# An antibody Fv against a Morganellaceae HAD-IA family hydrolase

An aspartate sat in the middle of the site on this Morganellaceae HAD-IA family hydrolase, its negative charge beside a strand rich in leucine and isoleucine. All structures and binding effects described here were computed, and none was measured.

Target: MKKNEYYVKLLGELSEKDILPGVKDFIIRANKLNIPCAVASASRNAPFILKKLNIDNYFNAIVDPALLSKGKPDPEIFLKAASSVDVLPQDAIGFEDAESGITALNRAGIFSVGVTADHSLLTGADLIISSFEEITPESVLKIKQ

Starting Fv: VH: EVQLVQSGPELKKPGASVKVSCKASGYNIRYVPMNWVRQAPGQGLEWMGWINAFLGLTTYADDFKGRFVFSLDTSVSTAYLQISSLKAEDTAVYYCERNGTRNNWGQGTLVTVSS VL: DIQVTQSPSSLSASVGDRVTITCITSTDISIYLNWYQQKPGKVPKLLISGADYLEPGVPSRFSGSGSGTDFTLTISSLQPEDVATYYCLQYKTLPFTFGQGTKVEIK

Predicted structure:
Amino acid sequence: MKKNEYYVKLLGELSEKDILPGVKDFIIRANKLNIPCAVASASRNAPFILKKLNIDNYFNAIVDPALLSKGKPDPEIFLKAASSVDVLPQDAIGFEDAESGITALNRAGIFSVGVTADHSLLTGADLIISSFEEITPESVLKIKQ
Amino acid sequence: EVQLVQSGPELKKPGASVKVSCKASGYNIRYVPMNWVRQAPGQGLEWMGWINAFLGLTTYADDFKGRFVFSLDTSVSTAYLQISSLKAEDTAVYYCERNGTRNNWGQGTLVTVSS
Amino acid sequence: DIQVTQSPSSLSASVGDRVTITCITSTDISIYLNWYQQKPGKVPKLLISGADYLEPGVPSRFSGSGSGTDFTLTISSLQPEDVATYYCLQYKTLPFTFGQGTKVEIK
Repeated sequence: MKKNEYYVKLLGELSEKDILPGVKDFIIRANKLNIPCAVASASRNAPFILKKLNIDNYFNAIVDPALLSKGKPDPEIFLKAASSVDVLPQDAIGFEDAESGITALNRAGIFSVGVTADHSLLTGADLIISSFEEITPESVLKIKQ
Repeated sequence: EVQLVQSGPELKKPGASVKVSCKASGYNIRYVPMNWVRQAPGQGLEWMGWINAFLGLTTYADDFKGRFVFSLDTSVSTAYLQISSLKAEDTAVYYCERNGTRNNWGQGTLVTVSS
Repeated sequence: DIQVTQSPSSLSASVGDRVTITCITSTDISIYLNWYQQKPGKVPKLLISGADYLEPGVPSRFSGSGSGTDFTLTISSLQPEDVATYYCLQYKTLPFTFGQGTKVEIK
């Protein structure tokens, strides 16, 4: 049975109110299902933000930005995120709210989910959603059936 | 792993309708938008539009608004293109293509409209 | 709608020649342009995504470059199996738009 992996990119700066709607509930629920999750953020602040939001414990790995040689749209960050939880890119699912991140996911061979209120954007994503409130970890597992 | 298998060639008279099917395997068509592309004989590729079932949205390029209708039947993993009031200029190969820059095309369906 | 102008419409070159094909868009599309190859009687095949990313299995003689409004597909040494029509596609925003295509032949 293949493991599905979820990568959460945090674009918020410093507080719970800066995180995308529904992400916290989504990650907590994914953890309860034993779905491996990694953070693929180039921000050195990602560990602090996750800890401040009391969700750092739900992630199996946080990519160390010091180990990155290239930024998005290069796939490196997502390839390292997948390998950090021992998941092949074809078995993973990545989440992004920026075009450069969608391009990076696509180049990594990872199923890309674009999160945007403007559905004319992120058109290169495999799946486009308005917010994390529209999906559950269970529904995401069915995407690759 | 991902495969798109389209229905066979169609020969129709002007004014008739046709429904082209595109059966998907290896992914769930409920989530990933399906593009439709037309190629008239000896001509280039034209993006007709896409159906995004997850968002409940369908987008048609301007030249394809009206007589062209995209639909899905998720119970049989099949996307459809229906063309009504067929005209001779609708003679073309019609492709389905999985969105996401993944290089997953159906084999094409030739629709020929002649009297 | 974003207009995509592809040139030339056709070209004829010798085996081993360097071939360049250009696409110019009416607005800035950043890097969100694909290149497709369509051999006679076949379905289109994605060669290059995101302006410059060579898709797996595509020969290294193919390369893409450009950003913004000006894009180029290059075949560094034309081979007989490269006889095809080449298309660019912008996917920055809906509706997507193809270039009109470039037919490449061996003389």

Numbering runs sequentially along each chain. Binder residues carry VH or VL, and all others belong to the target.

Initially, VH R98 and VH R102 formed salt bridges with that aspartate, D126. CDR-H2 covered L127, I128 and I129, while VL reached T123, R107 and E99. Each variant was built on and compared with the incumbent, the best design so far.

## D126 and its surroundings

With VH P33S + VL I31Y, computed binding went down sharply. VH P33 had only grazed D126, and VL I31 had rested against P73. No reliable pose emerged, so neither a looser VH loop nor a bulkier VL side chain could be singled out.

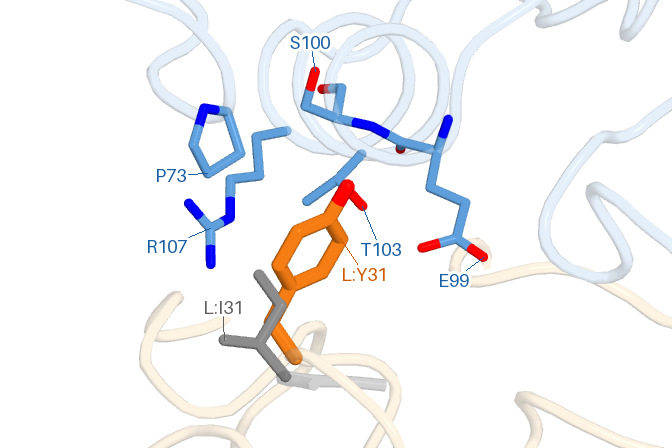
VL I31Y near target P73, E99 and R107, with the old side chain gray, the new one orange and target residues blue. Only one of the repeated predictions is pictured each time, with dashes for its possible hydrogen bonds; a bond that most other predictions lack is treated as absent in the text.

VH T101H + R102Y was expected to help, and became the incumbent. VH H101 packed against N106, which threonine had scarcely reached. VH Y102 hydrogen-bonded to D126 and packed against it, replacing the arginine's salt bridge and bonds to N106 and I110. The VH R98 bridge also disappeared, while VL T93 and VL L94 gained bonds to S120. Apparently D126 did not require a positive partner.

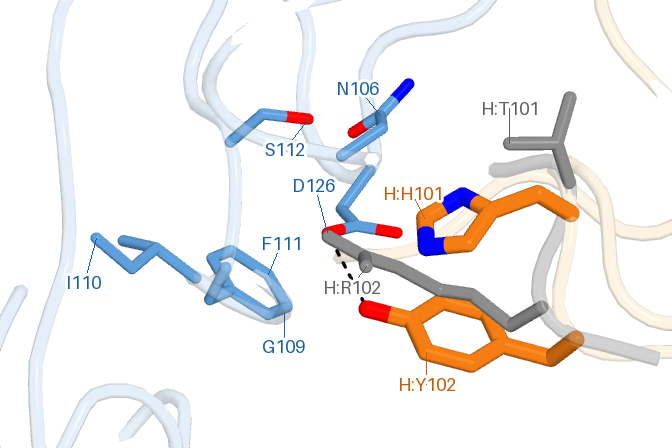
VH T101H + R102Y with target N106, I110 and D126.

## CDR-H2 and the H119 edge

VH L55Y + VL G50R was expected to hurt badly. VH L55 had lain against H119 and I128, and the VL G50 backbone had bonded to R107. An arginine there might repel R107, but the model gave no dependable pose to check.

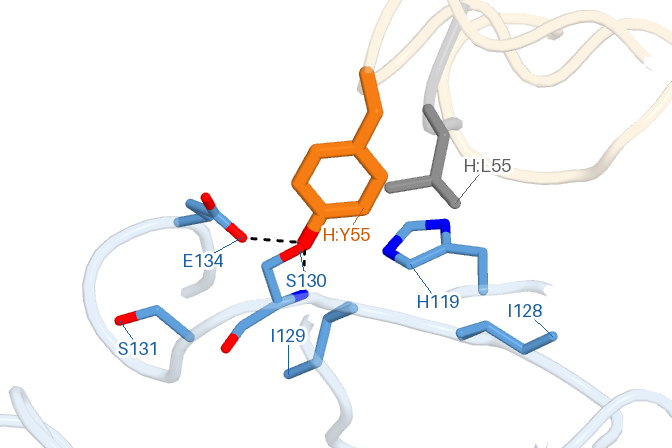
VH L55Y near target H119, I128 and E134.

Computed binding also fell steeply with VH L55I + VL Y32K. Isoleucine branches nearer the backbone than leucine, perhaps fitting H119 and I128 differently. Lysine replaced a ring that had packed on E99, offering an opposite charge instead. The pose was too uncertain to apportion the loss.

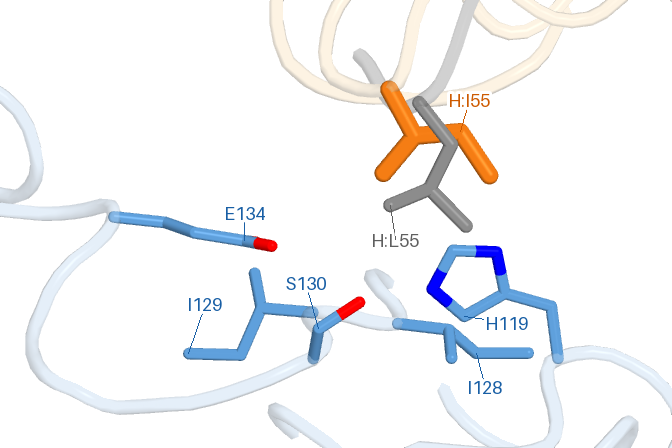
VH L55I near target H119 and I128.

VH P33V + L57K raised computed binding, and both changes were carried forward. Unlike proline, valine has a backbone NH, and VH V33 formed a backbone hydrogen bond with D126. VH K57 kept the leucine's packing on H119 and added a hydrogen bond. Elsewhere, VH N52 bonded to the I128 backbone and VH H101 to N106, although VH Y102 lost its bond to D126.

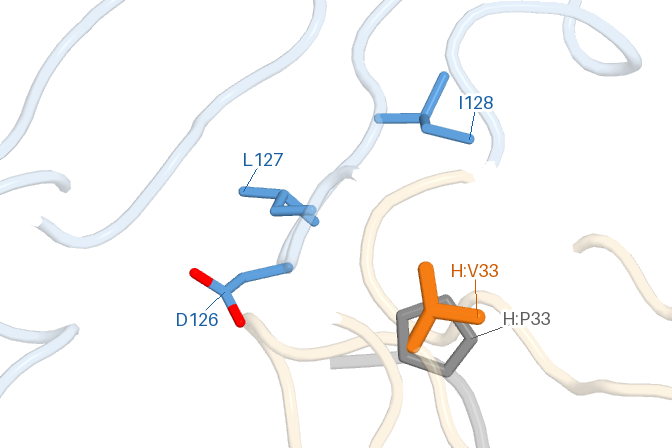
VH P33V with target D126, L127 and I128.

## The VH loops along the strand

For VH N28D + V33P, computed binding dropped a long way. VH N28 had lightly touched K142, I143 and Q145, and proline removed the NH at VH 33. No trustworthy pose remained. Earlier incumbents had tolerated that proline, which cast some suspicion on the new negative charge.

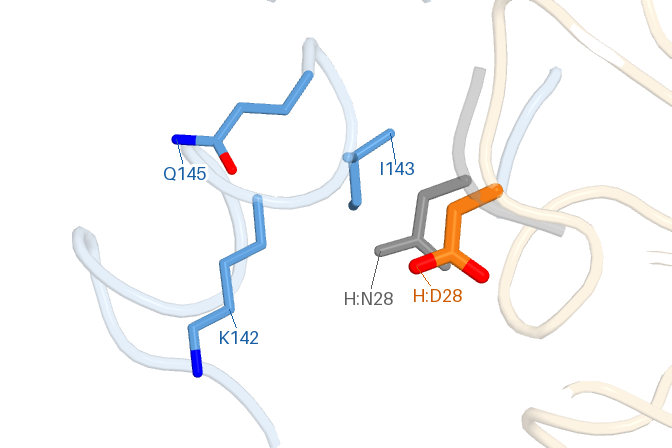
VH N28D near target K142, I143 and Q145.

VH V32I + G100I was expected to hurt considerably. VH I32 packed on F111 as valine had. VH G100 had skimmed G124, A125 and D126, whereas isoleucine found no stable contact, and neighboring VH N99 lost its bond to the T123 backbone. A side chain at VH 100 may have disturbed the loop.

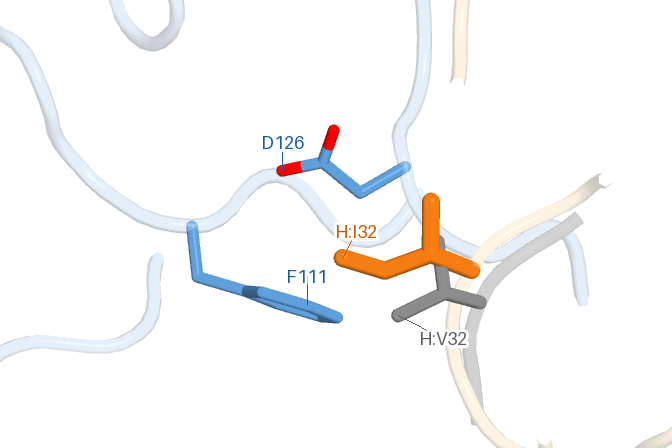
VH V32I with target F111 and D126.

A large fall in computed binding followed VH F54Y + VL L94P. Tyrosine stayed on L127 and I129 and added a bond to the E134 backbone, while proline still packed on S120 and T123. VH K57 lost its bond to H119, but these modest shifts did not explain so large a drop.

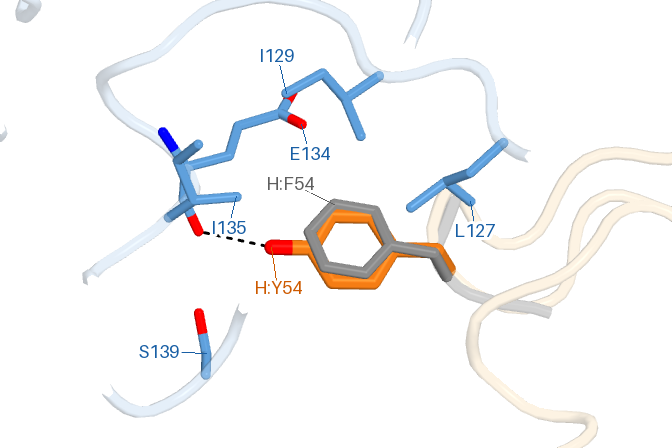
VH F54Y with target L127, I129, E134 and I135.

VH W50H + L55Y sent computed binding far down. VH W50 had spanned T123 and I128, but the smaller histidine held no lasting contact. VH Y55 left I128 and bonded to E134 and the S130 backbone. Those polar links seemingly could not replace the hydrophobic cover over I128, and the bonds from VH K57 to H119 and VH N99 to T123 also vanished.

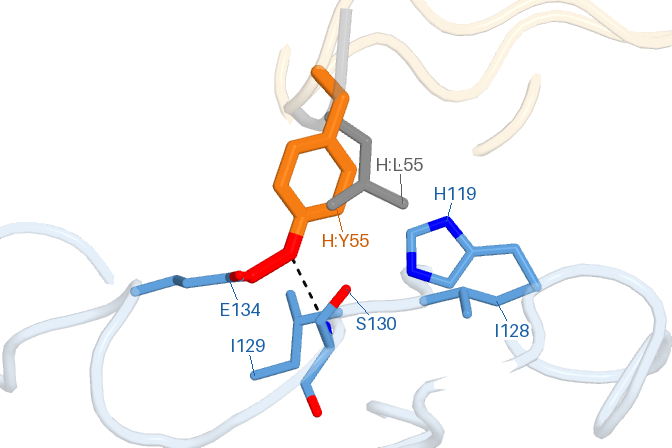
VH L55Y with target H119, I128, S130 and E134.

With VH Y27F + G100H, computed binding went down markedly. Either ring at VH 27 merely brushed Q145. VH H100 made only faint contact with T123 and G124, while VH N99 lost its T123 bond and VH H101 left G109. Both replacements of VH G100 thus accompanied similar losses, suggesting that the loop was best served by glycine.

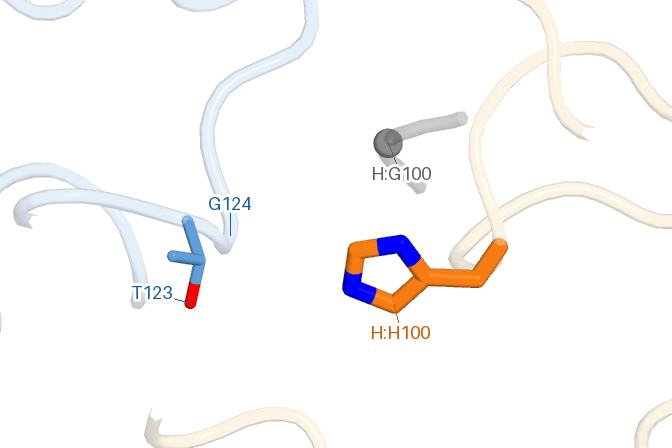
VH G100H near target T123 and G124, with the old binder laid onto the new pose.

## The VL loops around R107

VH N52Y + VL Y53Q was expected to hurt severely. VH N52 had bonded to the I128 backbone, and VL Y53 had both packed against R107 and bonded to its backbone. Aromatic rings suit arginine's flat, charged group, and glutamine offers no ring. Without a credible pose, either change could have been responsible.

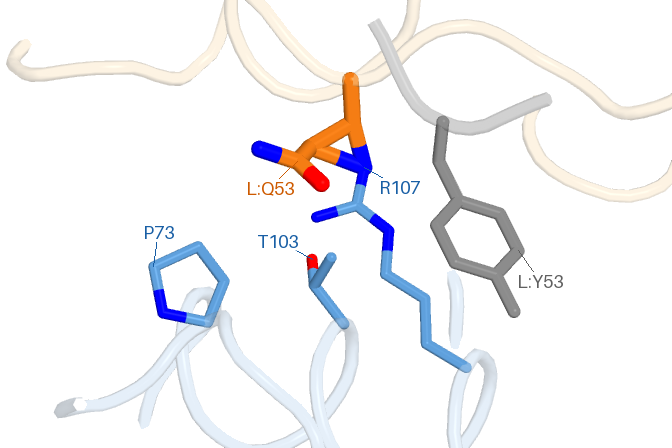
VL Y53Q near target P73, T103 and R107.

Computed binding declined greatly with VL G50L + F96L. VL L96 still packed on T123. VL L50 packed on T103 and R107 in place of glycine's backbone bond, and VL Y53 lost its hold on R107. The added bulk may have displaced that ring, and new bonds from VL Y32 to E99 and T103 did not compensate.

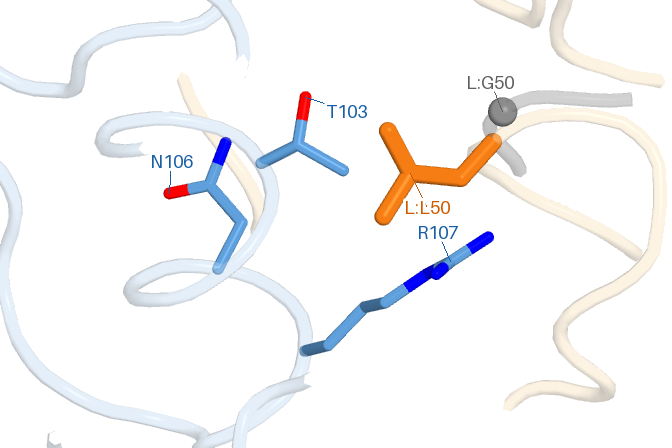
VL G50L with target T103, N106 and R107.

## The rims at I143 and E99

VH Y31S + VH V33P + VL Y32Q was expected to help, and replaced the incumbent. VH Y31 had touched L127, K142 and I143, whereas serine packed on F111 and I143. VH F54 now reached I143 and VH N28 bonded to its backbone, perhaps because the smaller residue left room. VL Q32 kept the packing on E99. Proline gave up the backbone bond to D126, so that bond appeared dispensable here.

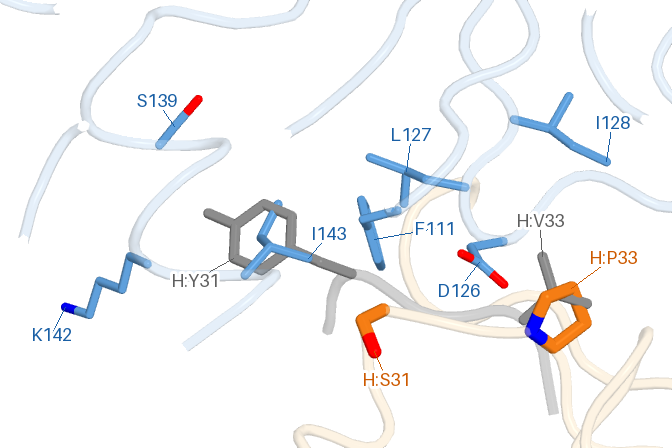
VH Y31S + V33P with target F111, D126, L127 and I143.

VH F54M + VH K57H + VL Q32H lowered computed binding substantially. Methionine kept L127 and I143 but lost I129 and I135, plausibly covering the nonpolar patch less well than a ring. VH H57 touched H119 without lysine's hydrogen bond. VL H32 still met E99, while VL T93 and VL L94 lost their bonds to S120.

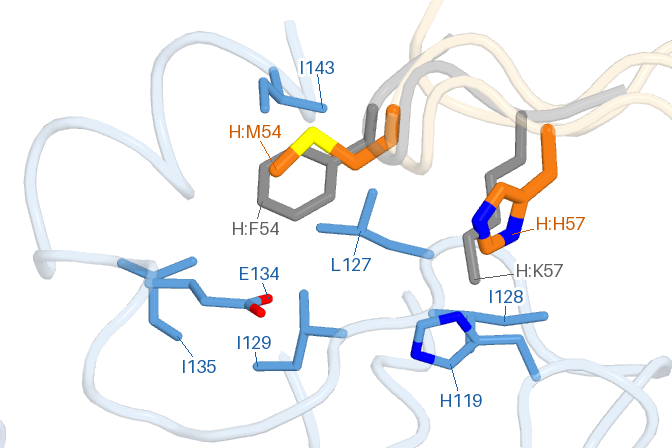
VH F54M + K57H with target H119, L127, I129, I135 and I143.

For VH N28K + VL L94G, computed binding went down heavily. Lysine packed on Q145, abandoning the asparagine's bonds to the K142 and I143 backbone. Glycine hardly reached S120, losing the leucine's backbone bond there and its packing on T123. VH W50 also left I128, and a new bond from VL Q32 to E99 did not offset these losses.

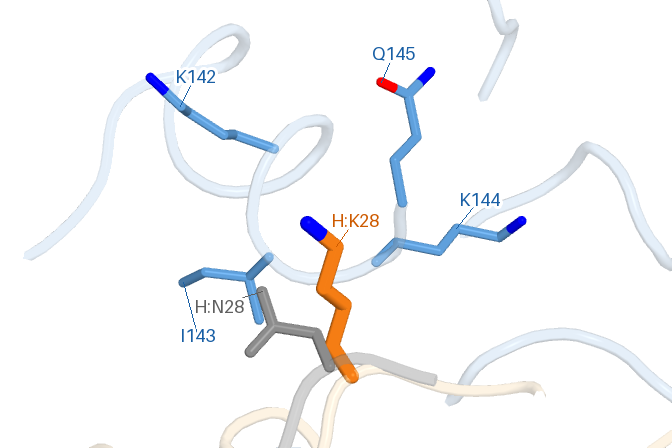
VH N28K with target K142, I143 and Q145.

## What this target wants from a binder

The best design carried VH Y31S + L57K + T101H + R102Y and VL Y32Q, with VH P33 restored. Its interface was modelled confidently, and its computed binding was far above that of the start.

Final Fv: VH: EVQLVQSGPELKKPGASVKVSCKASGYNIRSVPMNWVRQAPGQGLEWMGWINAFLGKTTYADDFKGRFVFSLDTSVSTAYLQISSLKAEDTAVYYCERNGHYNNWGQGTLVTVSS VL: DIQVTQSPSSLSASVGDRVTITCITSTDISIQLNWYQQKPGKVPKLLISGADYLEPGVPSRFSGSGSGTDFTLTISSLQPEDVATYYCLQYKTLPFTFGQGTKVEIK

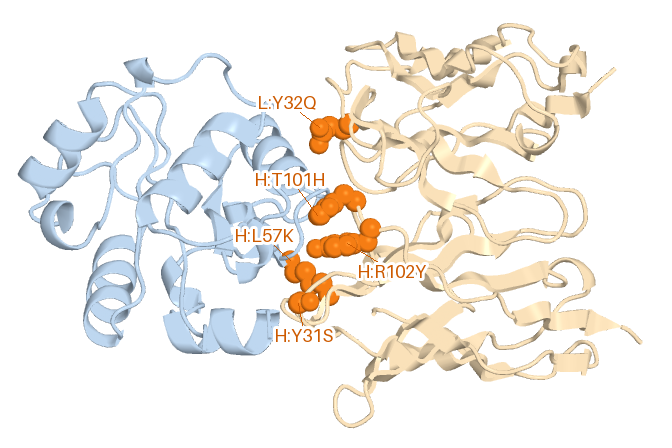
The final complex, with the target pale blue, the binder pale orange and side chains that differ from the start as orange spheres.

Because changes always came in groups, preferences at single positions remained inferences. The predictions favored large nonpolar side chains along the strand and nearby surface: VH W50 on T123 and I128, VH L55 on H119 and I128, and VH F54 across L127, I129, I135 and I143.

Around that core they favored rings able to hydrogen-bond, with VH Y102 at D126 and VH H101 at N106, and a long donor, VH K57, at H119. Small, neutral VH N28 and VH S31 suited I143. VL Y53 and acidic VL D52 held R107, polar VL Q32 and basic VL K92 met E99, and VL T93 and VL L94 bonded to S120.

The predictions disfavored variants that added bulk at VH G100 or VL G50, put a charge at VH 28, or replaced VH W50, F54 or L55, even where new hydrogen bonds appeared.